# Designing a minibinder for a DUF4440 domain-containing protein

The target is a DUF4440 domain-containing protein from Eubacteriales.

Target sequence: MSQEEKMVLETYQSFQQAMIDKDMDQLRKLTRESVIFTHMSGKKQTRDEFFDDIKNGILNYYQSNLLEVRITYEKPYFHLTGMSELKAKVYGITGTWRLPINQYYMKINGRYLLTGKEDL

Starting binder sequence: NEVDADALIAKARREAKERGVKIGKVLLQFLGDNAKIRKNLSEEGKEKINKAIQESGWKGADQPNV

Modelled complex:
Amino acid sequence: MSQEEKMVLETYQSFQQAMIDKDMDQLRKLTRESVIFTHMSGKKQTRDEFFDDIKNGILNYYQSNLLEVRITYEKPYFHLTGMSELKAKVYGITGTWRLPINQYYMKINGRYLLTGKEDL
Amino acid sequence: NEVDADALIAKARREAKERGVKIGKVLLQFLGDNAKIRKNLSEEGKEKINKAIQESGWKGADQPNV
């Protein structure tokens, strides 16, 4: 795994931990403002809407384990795909789900940030 | 104004059949789209809905990023 791919993976893991910890400053730091979040239900939220749902306990994340990961460079983005096992309480429903991951990262000012496909 | 979980599941089953999707997806969409439903579900109702989601075999939406 290249150094850039390692840094993308570190950003992914930090973001997952920030969701678990409800760390709003870290969540904002690791993402571009324009990112649109698509949930396992298919629901789409702006960044602020998604972070507010975490802050207010509508979405609660307890554990995120990366089962499979592939990172490829697709200029100008890194494309992270894989499989995650997620323990969460979503809309009051506690469950453990295996979810595909499909995320894009962009290097901006020396940092790798989670970005939206719409930024392409 | 307690939500009838059995009625909600029946509604979700009909919609899932019409859309060709798993009932678990529809149930989570109902909950995500409707704060009033979330606020008015009993713990028993939530457990019924959780069971329906788990038994559906649904593994998440296409191309989620969270």
């Amino acid at each position: 795994m290249s150094q850039e791919e390692k840094m993308v993976l570190e950003t992914y893991q930090s973001f997952q931990q920030a969701m678990i910890d409800k760390d709003m400053d870290q969540l904002r730091k690791l993402t571009r403002e324009s990112v649109i979040f698509t949930h396992m239900s298919g629901k789409k939220q702006t960044r602020d809407e998604f972070f507010d749902d975490i802050k207010n306990g509508i979405l609660n994340y307890y554990q995120s384990n990366l089962l499979e990961v592939r990172i490829t460079y697709e200029k100008p983005y890194f494309h992270l795909t894989g499989m995650s096992e997620l323990k969460a309480k979503v809309y009051g429903i506690t469950g453990t789900w295996r979810l595909p991951i499909n995320q894009y990262y962009m290097k901006i000012n020396g940092r790798y940030l989670l970005t939206g496909k719409e930024d392409l | 104004n307690e939500v009838d979980a059995d009625a909600l599941i029946a509604k979700a089953r009909r919609e899932a059949k019409e859309r060709g999707v798993k009932i678990g997806k529809v149930l989570l969409q109902f909950l995500g789209d409707n704060a009033k439903i979330r606020k008015n579900l009993s713990e028993e109702g939530k457990e019924k809905i959780n069971k329906a989601i788990q038994e559906s075999g649904w593994k998440g939406a296409d191309q989620p990023n969270v």

Every complex described here is a computed model, and every binding outcome is a prediction rather than a measurement.

## 1. I49F, A61G and P64H

Binder Ile49, in helix 4, grazes target Ile93. In the terminal loop, Ala61 packs on target Met40 and Pro64 on Pro100, with backbone hydrogen bonds to Met40 and Asn102, respectively. What do I49F, A61G and P64H do together?

Predicted binding is about unchanged, so the starting design remains the baseline. Phe49 still only grazes Ile93, and Gly61 has no lasting contact. His64 keeps the Asn102 bond and adds one to the target's His39 backbone, while binder residues 65 and 66 lose bonds to Thr38. Gains and losses may cancel.

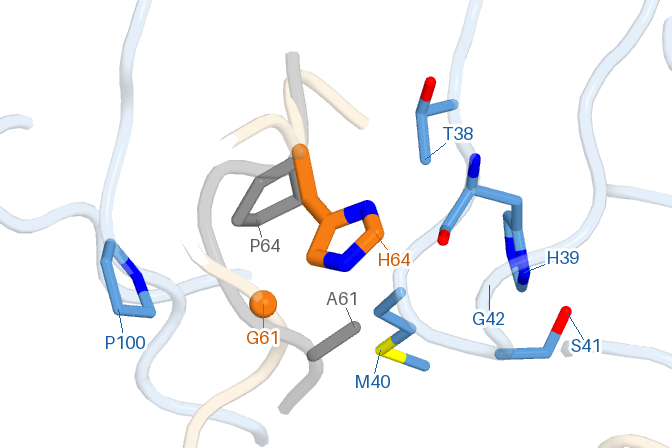
P64H and A61G near target His39, Met40 and Pro100, with old side chains gray, new ones orange and target residues blue. Dashes in these pictures mark polar contacts in a single prediction; the description keeps to bonds found in a majority of the models.

## 2. W58F and K59E

In the binder's loop, Trp58 rests on target Met40 and Ser41, while Lys59 brushes Arg98, Leu99 and Pro100. How does a variant with W58F and K59E fare?

The modelled interaction gets stronger, and this variant becomes the baseline. Phe58 packs on Met40 and Trp97, while Glu59 makes no steady contact. Binder Lys25, Leu28 and Asp62 gain packing on target Ser41, Met40 and Gly42, respectively, though Ala61 leaves Met40. The smaller ring may let its neighbours settle closer, but neither swap is tested alone.

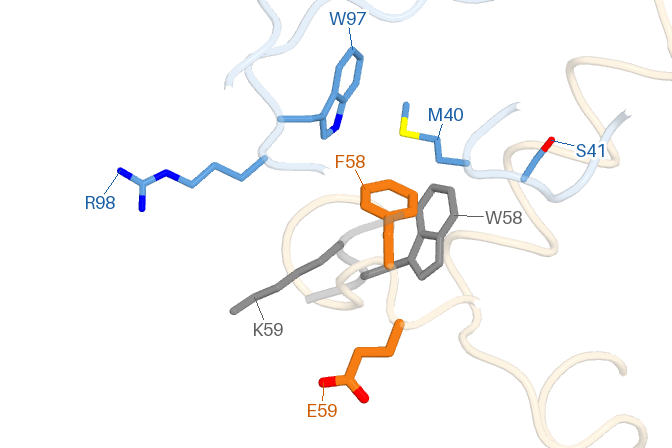
W58F and K59E beside target Met40, Ser41, Trp97 and Arg98.

## 3. K25F and F58E

Binder Lys25, in helix 2, lies against target Ser41, and Phe58 against Met40 and Trp97. What follows from K25F with F58E?

The predicted effect is strongly negative, and the baseline stands. No reliable pose emerges, so new contacts cannot be read. A carboxylate is probably a poor substitute for a ring between two hydrophobic side chains, though Phe25 may contribute.

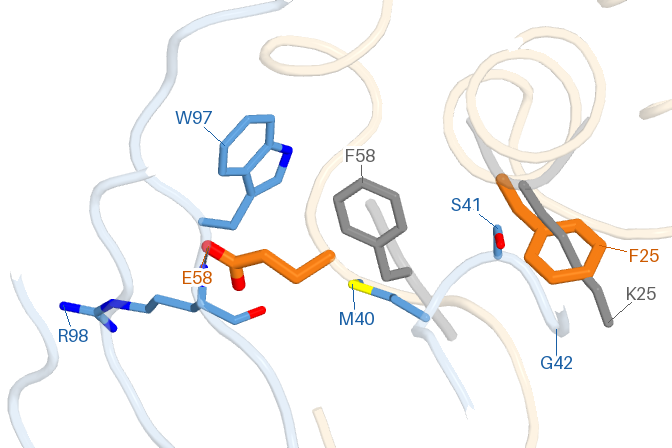
F58E and K25F near target Met40, Ser41 and Trp97.

## 4. R38L and Q54L

Binder Arg38, in helix 3, packs on target Tyr91. Gln54, in helix 4, lightly touches target Gly95, Thr96 and Trp97. Do R38L and Q54L help or hurt?

They are expected to hurt badly and are dropped. The model finds no convincing placement. Leucine lacks both arginine's reach and glutamine's capacity for side-chain hydrogen bonds, and either loss could matter.

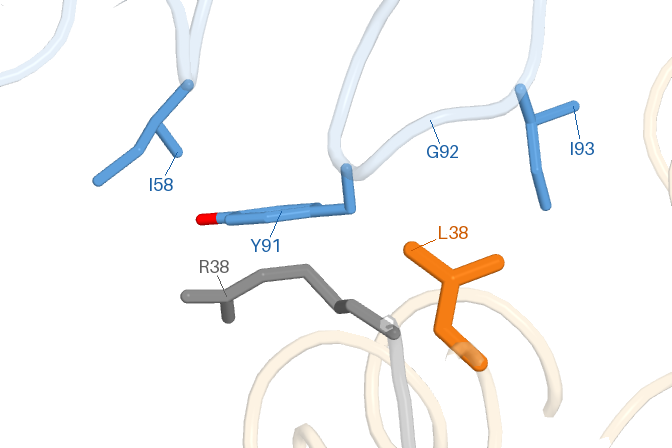
R38L beside target Tyr91, Gly92 and Ile93.

## 5. L31M and V66K

Binder Leu31, in helix 2, contacts target Tyr91 and Ile93. The terminal Val66 packs on target Phe37, His39 and Phe50, and its backbone bonds to Thr38. What happens with L31M and V66K?

Predicted binding is weaker, with an uncertain pose, so the baseline holds. Methionine is a fairly conservative replacement, which makes a charged lysine among aromatic rings the likelier culprit, though the pair cannot be separated.

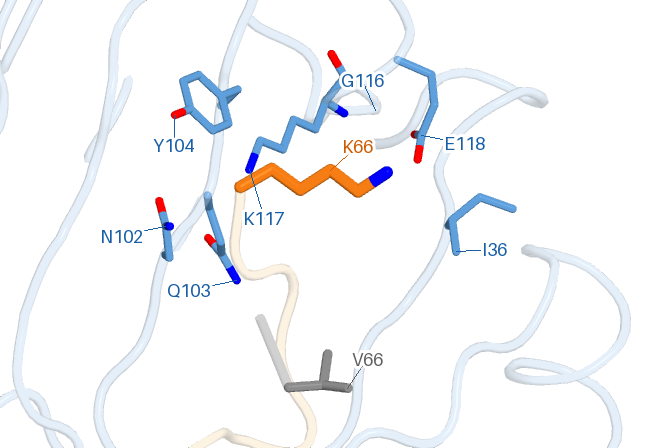
V66K, overlaid on the earlier pose, near target Ile36, Gln103 and Tyr104.

## 6. L28K and Q54H

Binder Leu28, in helix 2, sits on target Met40, while Gln54 skims the strand from Gly95 to Trp97. How do L28K and Q54H affect the complex?

The modelled interaction gets much weaker, and neither swap is kept. There is no trustworthy pose to inspect. Lys28 plausibly spoils a hydrophobic contact with Met40, while the role of His54 is unresolved.

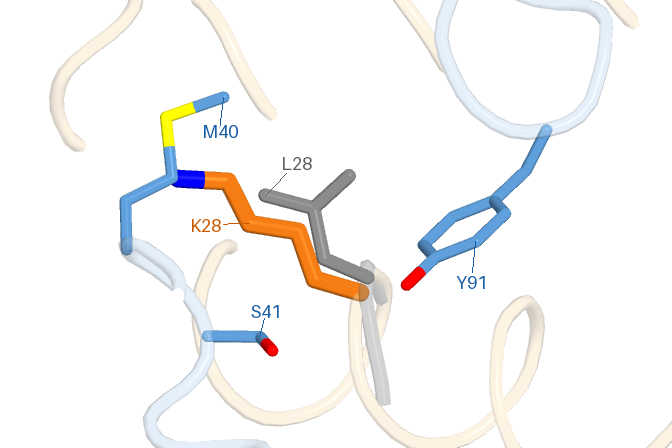
L28K, overlaid on the earlier pose, near target Met40, Ser41 and Tyr91.

## 7. L28Y and L31N

The binder's two leucines, Leu28 and Leu31, cover target Met40, Tyr91 and Ile93 between them. What is the effect of L28Y with L31N?

This variant is expected to be a far weaker binder and is set aside. It has no dependable docking position. Tyrosine may be too bulky at 28, and asparagine too short and polar at 31.

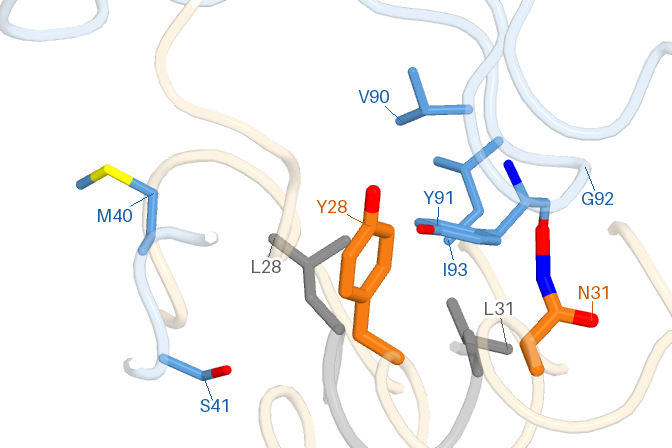
L28Y and L31N facing target Met40, Tyr91 and Ile93.

## 8. L31R and N65A

Binder Leu31 packs on target Tyr91 and Ile93. In the tail, Asn65 touches target Phe37 and hydrogen-bonds with Ile36, Thr38 and Gln103. Where do L31R and N65A lead?

Predicted binding is much weaker, leaving the baseline in place. The pose is unresolved. Arginine brings charge to a hydrophobic contact, and alanine cannot make asparagine's side-chain bonds to the target backbone, so both are plausible causes.

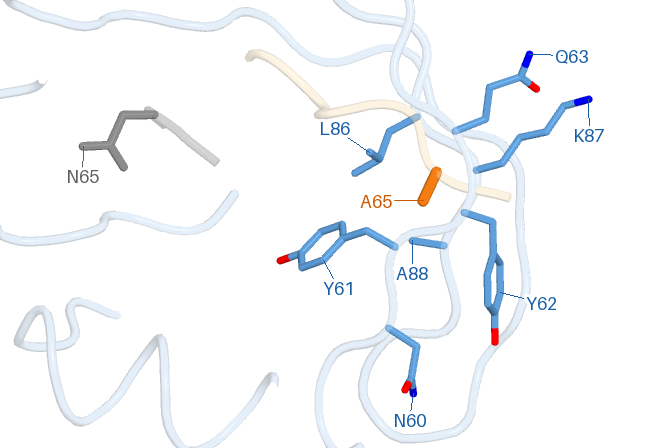
N65A, overlaid on the earlier pose, near target Tyr61, Tyr62 and Leu86.

## 9. D62P and Q63P

In the binder's loop, Asp62 touches target Gly42, and Gln63 packs on and hydrogen-bonds to Asn102. What do consecutive prolines, D62P and Q63P, do?

The predicted effect is negative, so they are not carried forward. The model cannot place the variant with confidence. Prolines restrict the backbone and lack an amide hydrogen, which may keep this loop from following the target's strands.

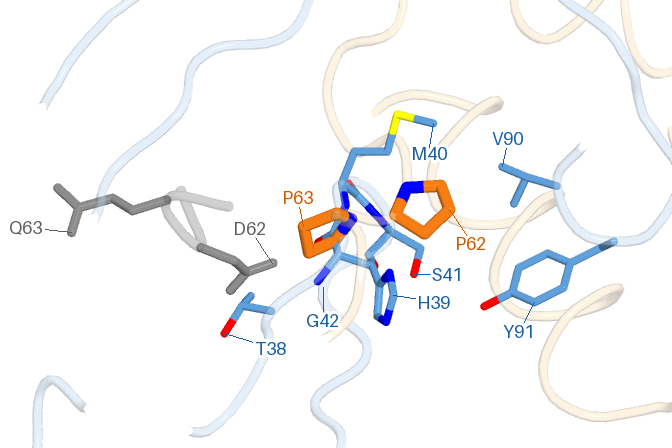
D62P and Q63P, overlaid on the earlier pose, near target Thr38, Met40 and Gly42.

## 10. L28K and K46E

Binder Leu28 contacts target Met40, and Lys46, in helix 4, lies along Ile93. How does L28K fare when paired with K46E?

The pair is expected to hurt severely, and the baseline stays. No credible pose appears. Both variants carrying Lys28 lose heavily, suggesting that charge suits Met40 poorly, although glutamate's shorter nonpolar stem could also cover Ile93 less well.

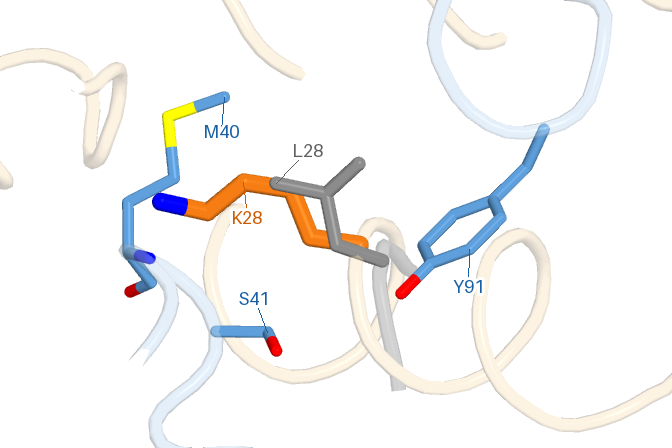
L28K, overlaid on the earlier pose, beside target Met40, Ser41 and Tyr91.

## 11. Q29P and R38Q

Binder Gln29, in helix 2, packs on target Ser41 and bonds to its backbone, while Arg38 leans on Tyr91. What comes of Q29P and R38Q?

Predicted binding is far weaker, and both swaps are discarded. The binder's position is again uncertain. Proline may distort the helix, and glutamine may not match arginine's reach across the tyrosine ring.

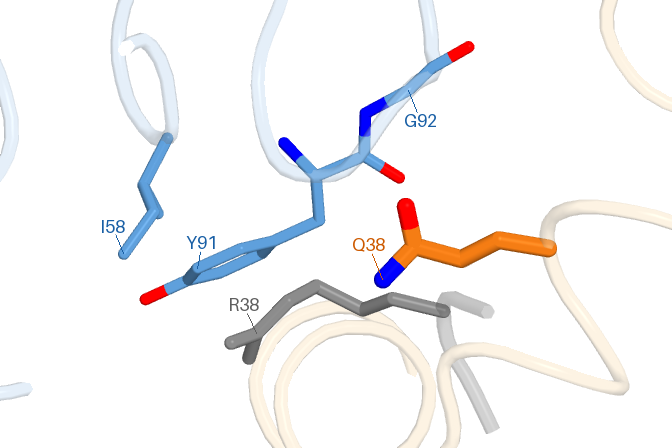
R38Q near target Tyr91 and Gly92.

## 12. K25Q and P64A

Binder Lys25 packs on target Ser41. Pro64 packs on target Met40 and Pro100 and shares a backbone bond with Asn102. What do K25Q and P64A change?

The modelled interaction gets much stronger, making this the baseline. Gln25 only grazes Ser41, and Ala64 lightly touches Thr38, His39, Met40 and Asn102. Binder Leu28 gains Ser41 and Ala61 regains its Met40 backbone bond, but Gln29's bond to Ser41 goes, as does packing of Phe58 on Trp97 and Asp62 on Gly42. These contacts do not explain the gain; a freer tail or the removed charge might.

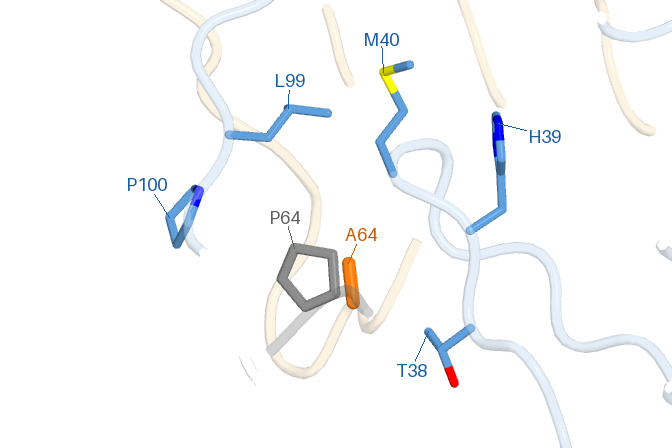
P64A among target Thr38, His39, Met40 and Pro100.

## 13. Q25R and A64P

Binder Gln25 brushes target Ser41, and Ala64 has light contacts around Thr38 and Asn102. What happens with Q25R and a return to proline, A64P?

The variant is expected to be a weaker binder, so Gln25 and Ala64 stay. Arg25 finds no steady partner, while Pro64 recovers its Pro100 packing and Asn102 bond. Restored contacts evidently need not improve a prediction. Since both positive charge and proline return, their effects remain entangled.

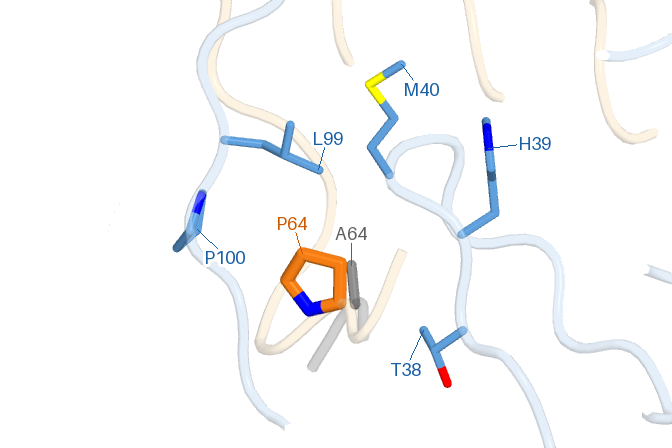
A64P near target Thr38, Met40, Leu99 and Pro100.

## 14. Q54E, A61F and Q63Y

Binder Gln54 skims target Thr96 and Trp97, Ala61 has a backbone bond to Met40, and Gln63 grazes Thr38, Asn102 and Lys117. How do Q54E, A61F and Q63Y perform together?

The predicted effect is positive, and all three enter the baseline. Glu54 bonds to the Thr96 backbone and packs on Trp97. Phe61 covers Thr38, Met40 and Leu99, and Tyr63 lies against Tyr104 and Lys117; their backbones bond to Asn102 and Thr38, respectively.

Binder Gln25 and Ile49 also gain packing, while Gly32 and Asn65 lose some contacts. The rings probably bury surface that smaller residues leave open, but no single swap can take the credit.

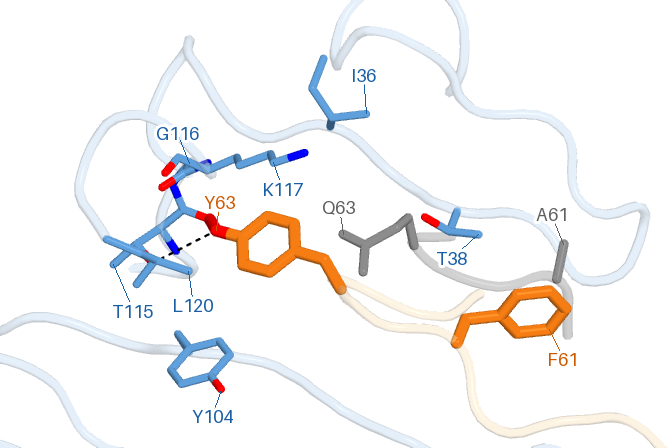
Q63Y and A61F, with the two binders superimposed, near target Thr38, Tyr104 and Lys117.

## 15. Q25K and D62P

Binder Gln25 now packs on target Ser41 and Gly42, while Asp62 lightly touches Thr38, Lys44 and Asn102. What results from Q25K and D62P?

Predicted binding is much weaker, and the baseline is retained. Lys25 keeps only Ser41, and Pro62 packs on His39. Although binder Gln29 regains its Ser41 bond, Phe61 loses its Met40 packing and Asn102 bond. Proline may pull its neighbour out of place, and the charge at 25 may add to the cost.

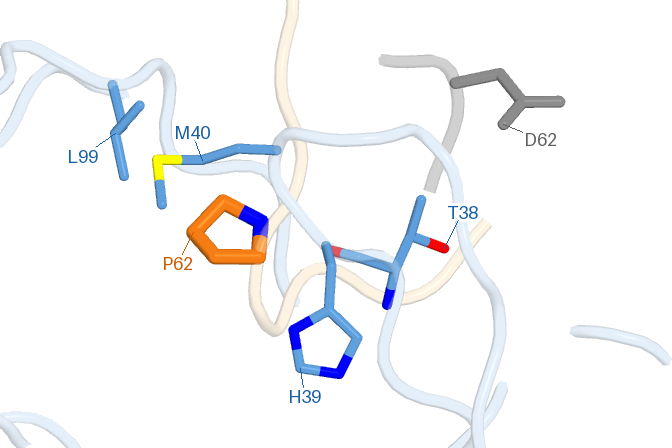
D62P, with the two binders superimposed, near target Thr38, His39 and Met40.

## 16. N50Q and Y63K

Binder Asn50, in helix 4, packs on target Ile93 and hydrogen-bonds to Trp97 and the Thr94 backbone. Tyr63 contacts target Thr38, Tyr104 and Lys117. What do N50Q and Y63K bring?

They are expected to hurt greatly and are not adopted. The pose shifts: Gln50 keeps Ile93 and Thr94 but loses the Trp97 bond, and Lys63 merely brushes Thr38. Binder Gln25 and Phe61 lose packing, though Asn65 regains contacts. Glutamine may be too long to bridge both partners, and lysine trades a ring for possible repulsion from Lys117.

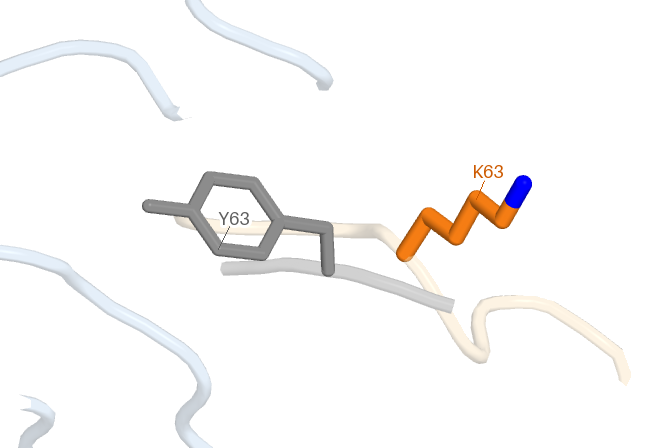
Y63K, with the two binders superimposed and no target residue close enough to be drawn.

## What this target wants from a binder

The best design is variant 14, carrying K25Q, Q54E, W58F, K59E, A61F, Q63Y and P64A. Its modelled interface is confident, and its predicted binding is much stronger than the starting design's.

Final binder sequence: NEVDADALIAKARREAKERGVKIGQVLLQFLGDNAKIRKNLSEEGKEKINKAIEESGFEGFDYANV

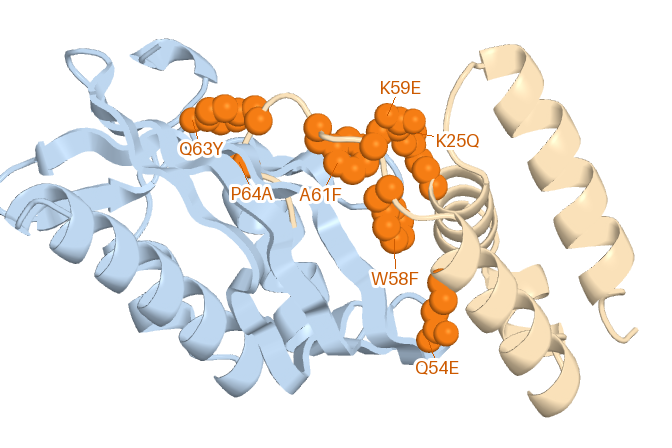
The final complex, with the target pale blue, the binder pale orange and side chains that differ from the start as orange spheres.

The predictions favor hydrophobic cover for target Met40, Trp97 and Leu99, supplied by binder Leu28, Ile53, Phe58 and Phe61. At target Tyr91 and Ile93, they favor Leu31 and Ile49 alongside the long side chains of Arg38 and Lys46. Short, polar Asn50 bridges target Thr94 and Trp97, Glu54 bonds to the Thr96 backbone, and neutral Gln25 sits by Ser41.

In the binder's tail, the favored pattern is an aromatic Tyr63 against target Tyr104 and Lys117, a small Ala64, a hydrogen-bonding Asn65 and a nonpolar Val66 against Phe37, His39 and Phe50. Backbone bonds to target Thr38, Met40 and Asn102 hold this stretch in the model.

The predictions disfavor charge at binder positions 28, 31, 58 and 66, positive charge at 25 and 63, replacement of Arg38, and proline at 29 or 62 to 64. Because every variant combines swaps, these preferences are inferred from groups of changes.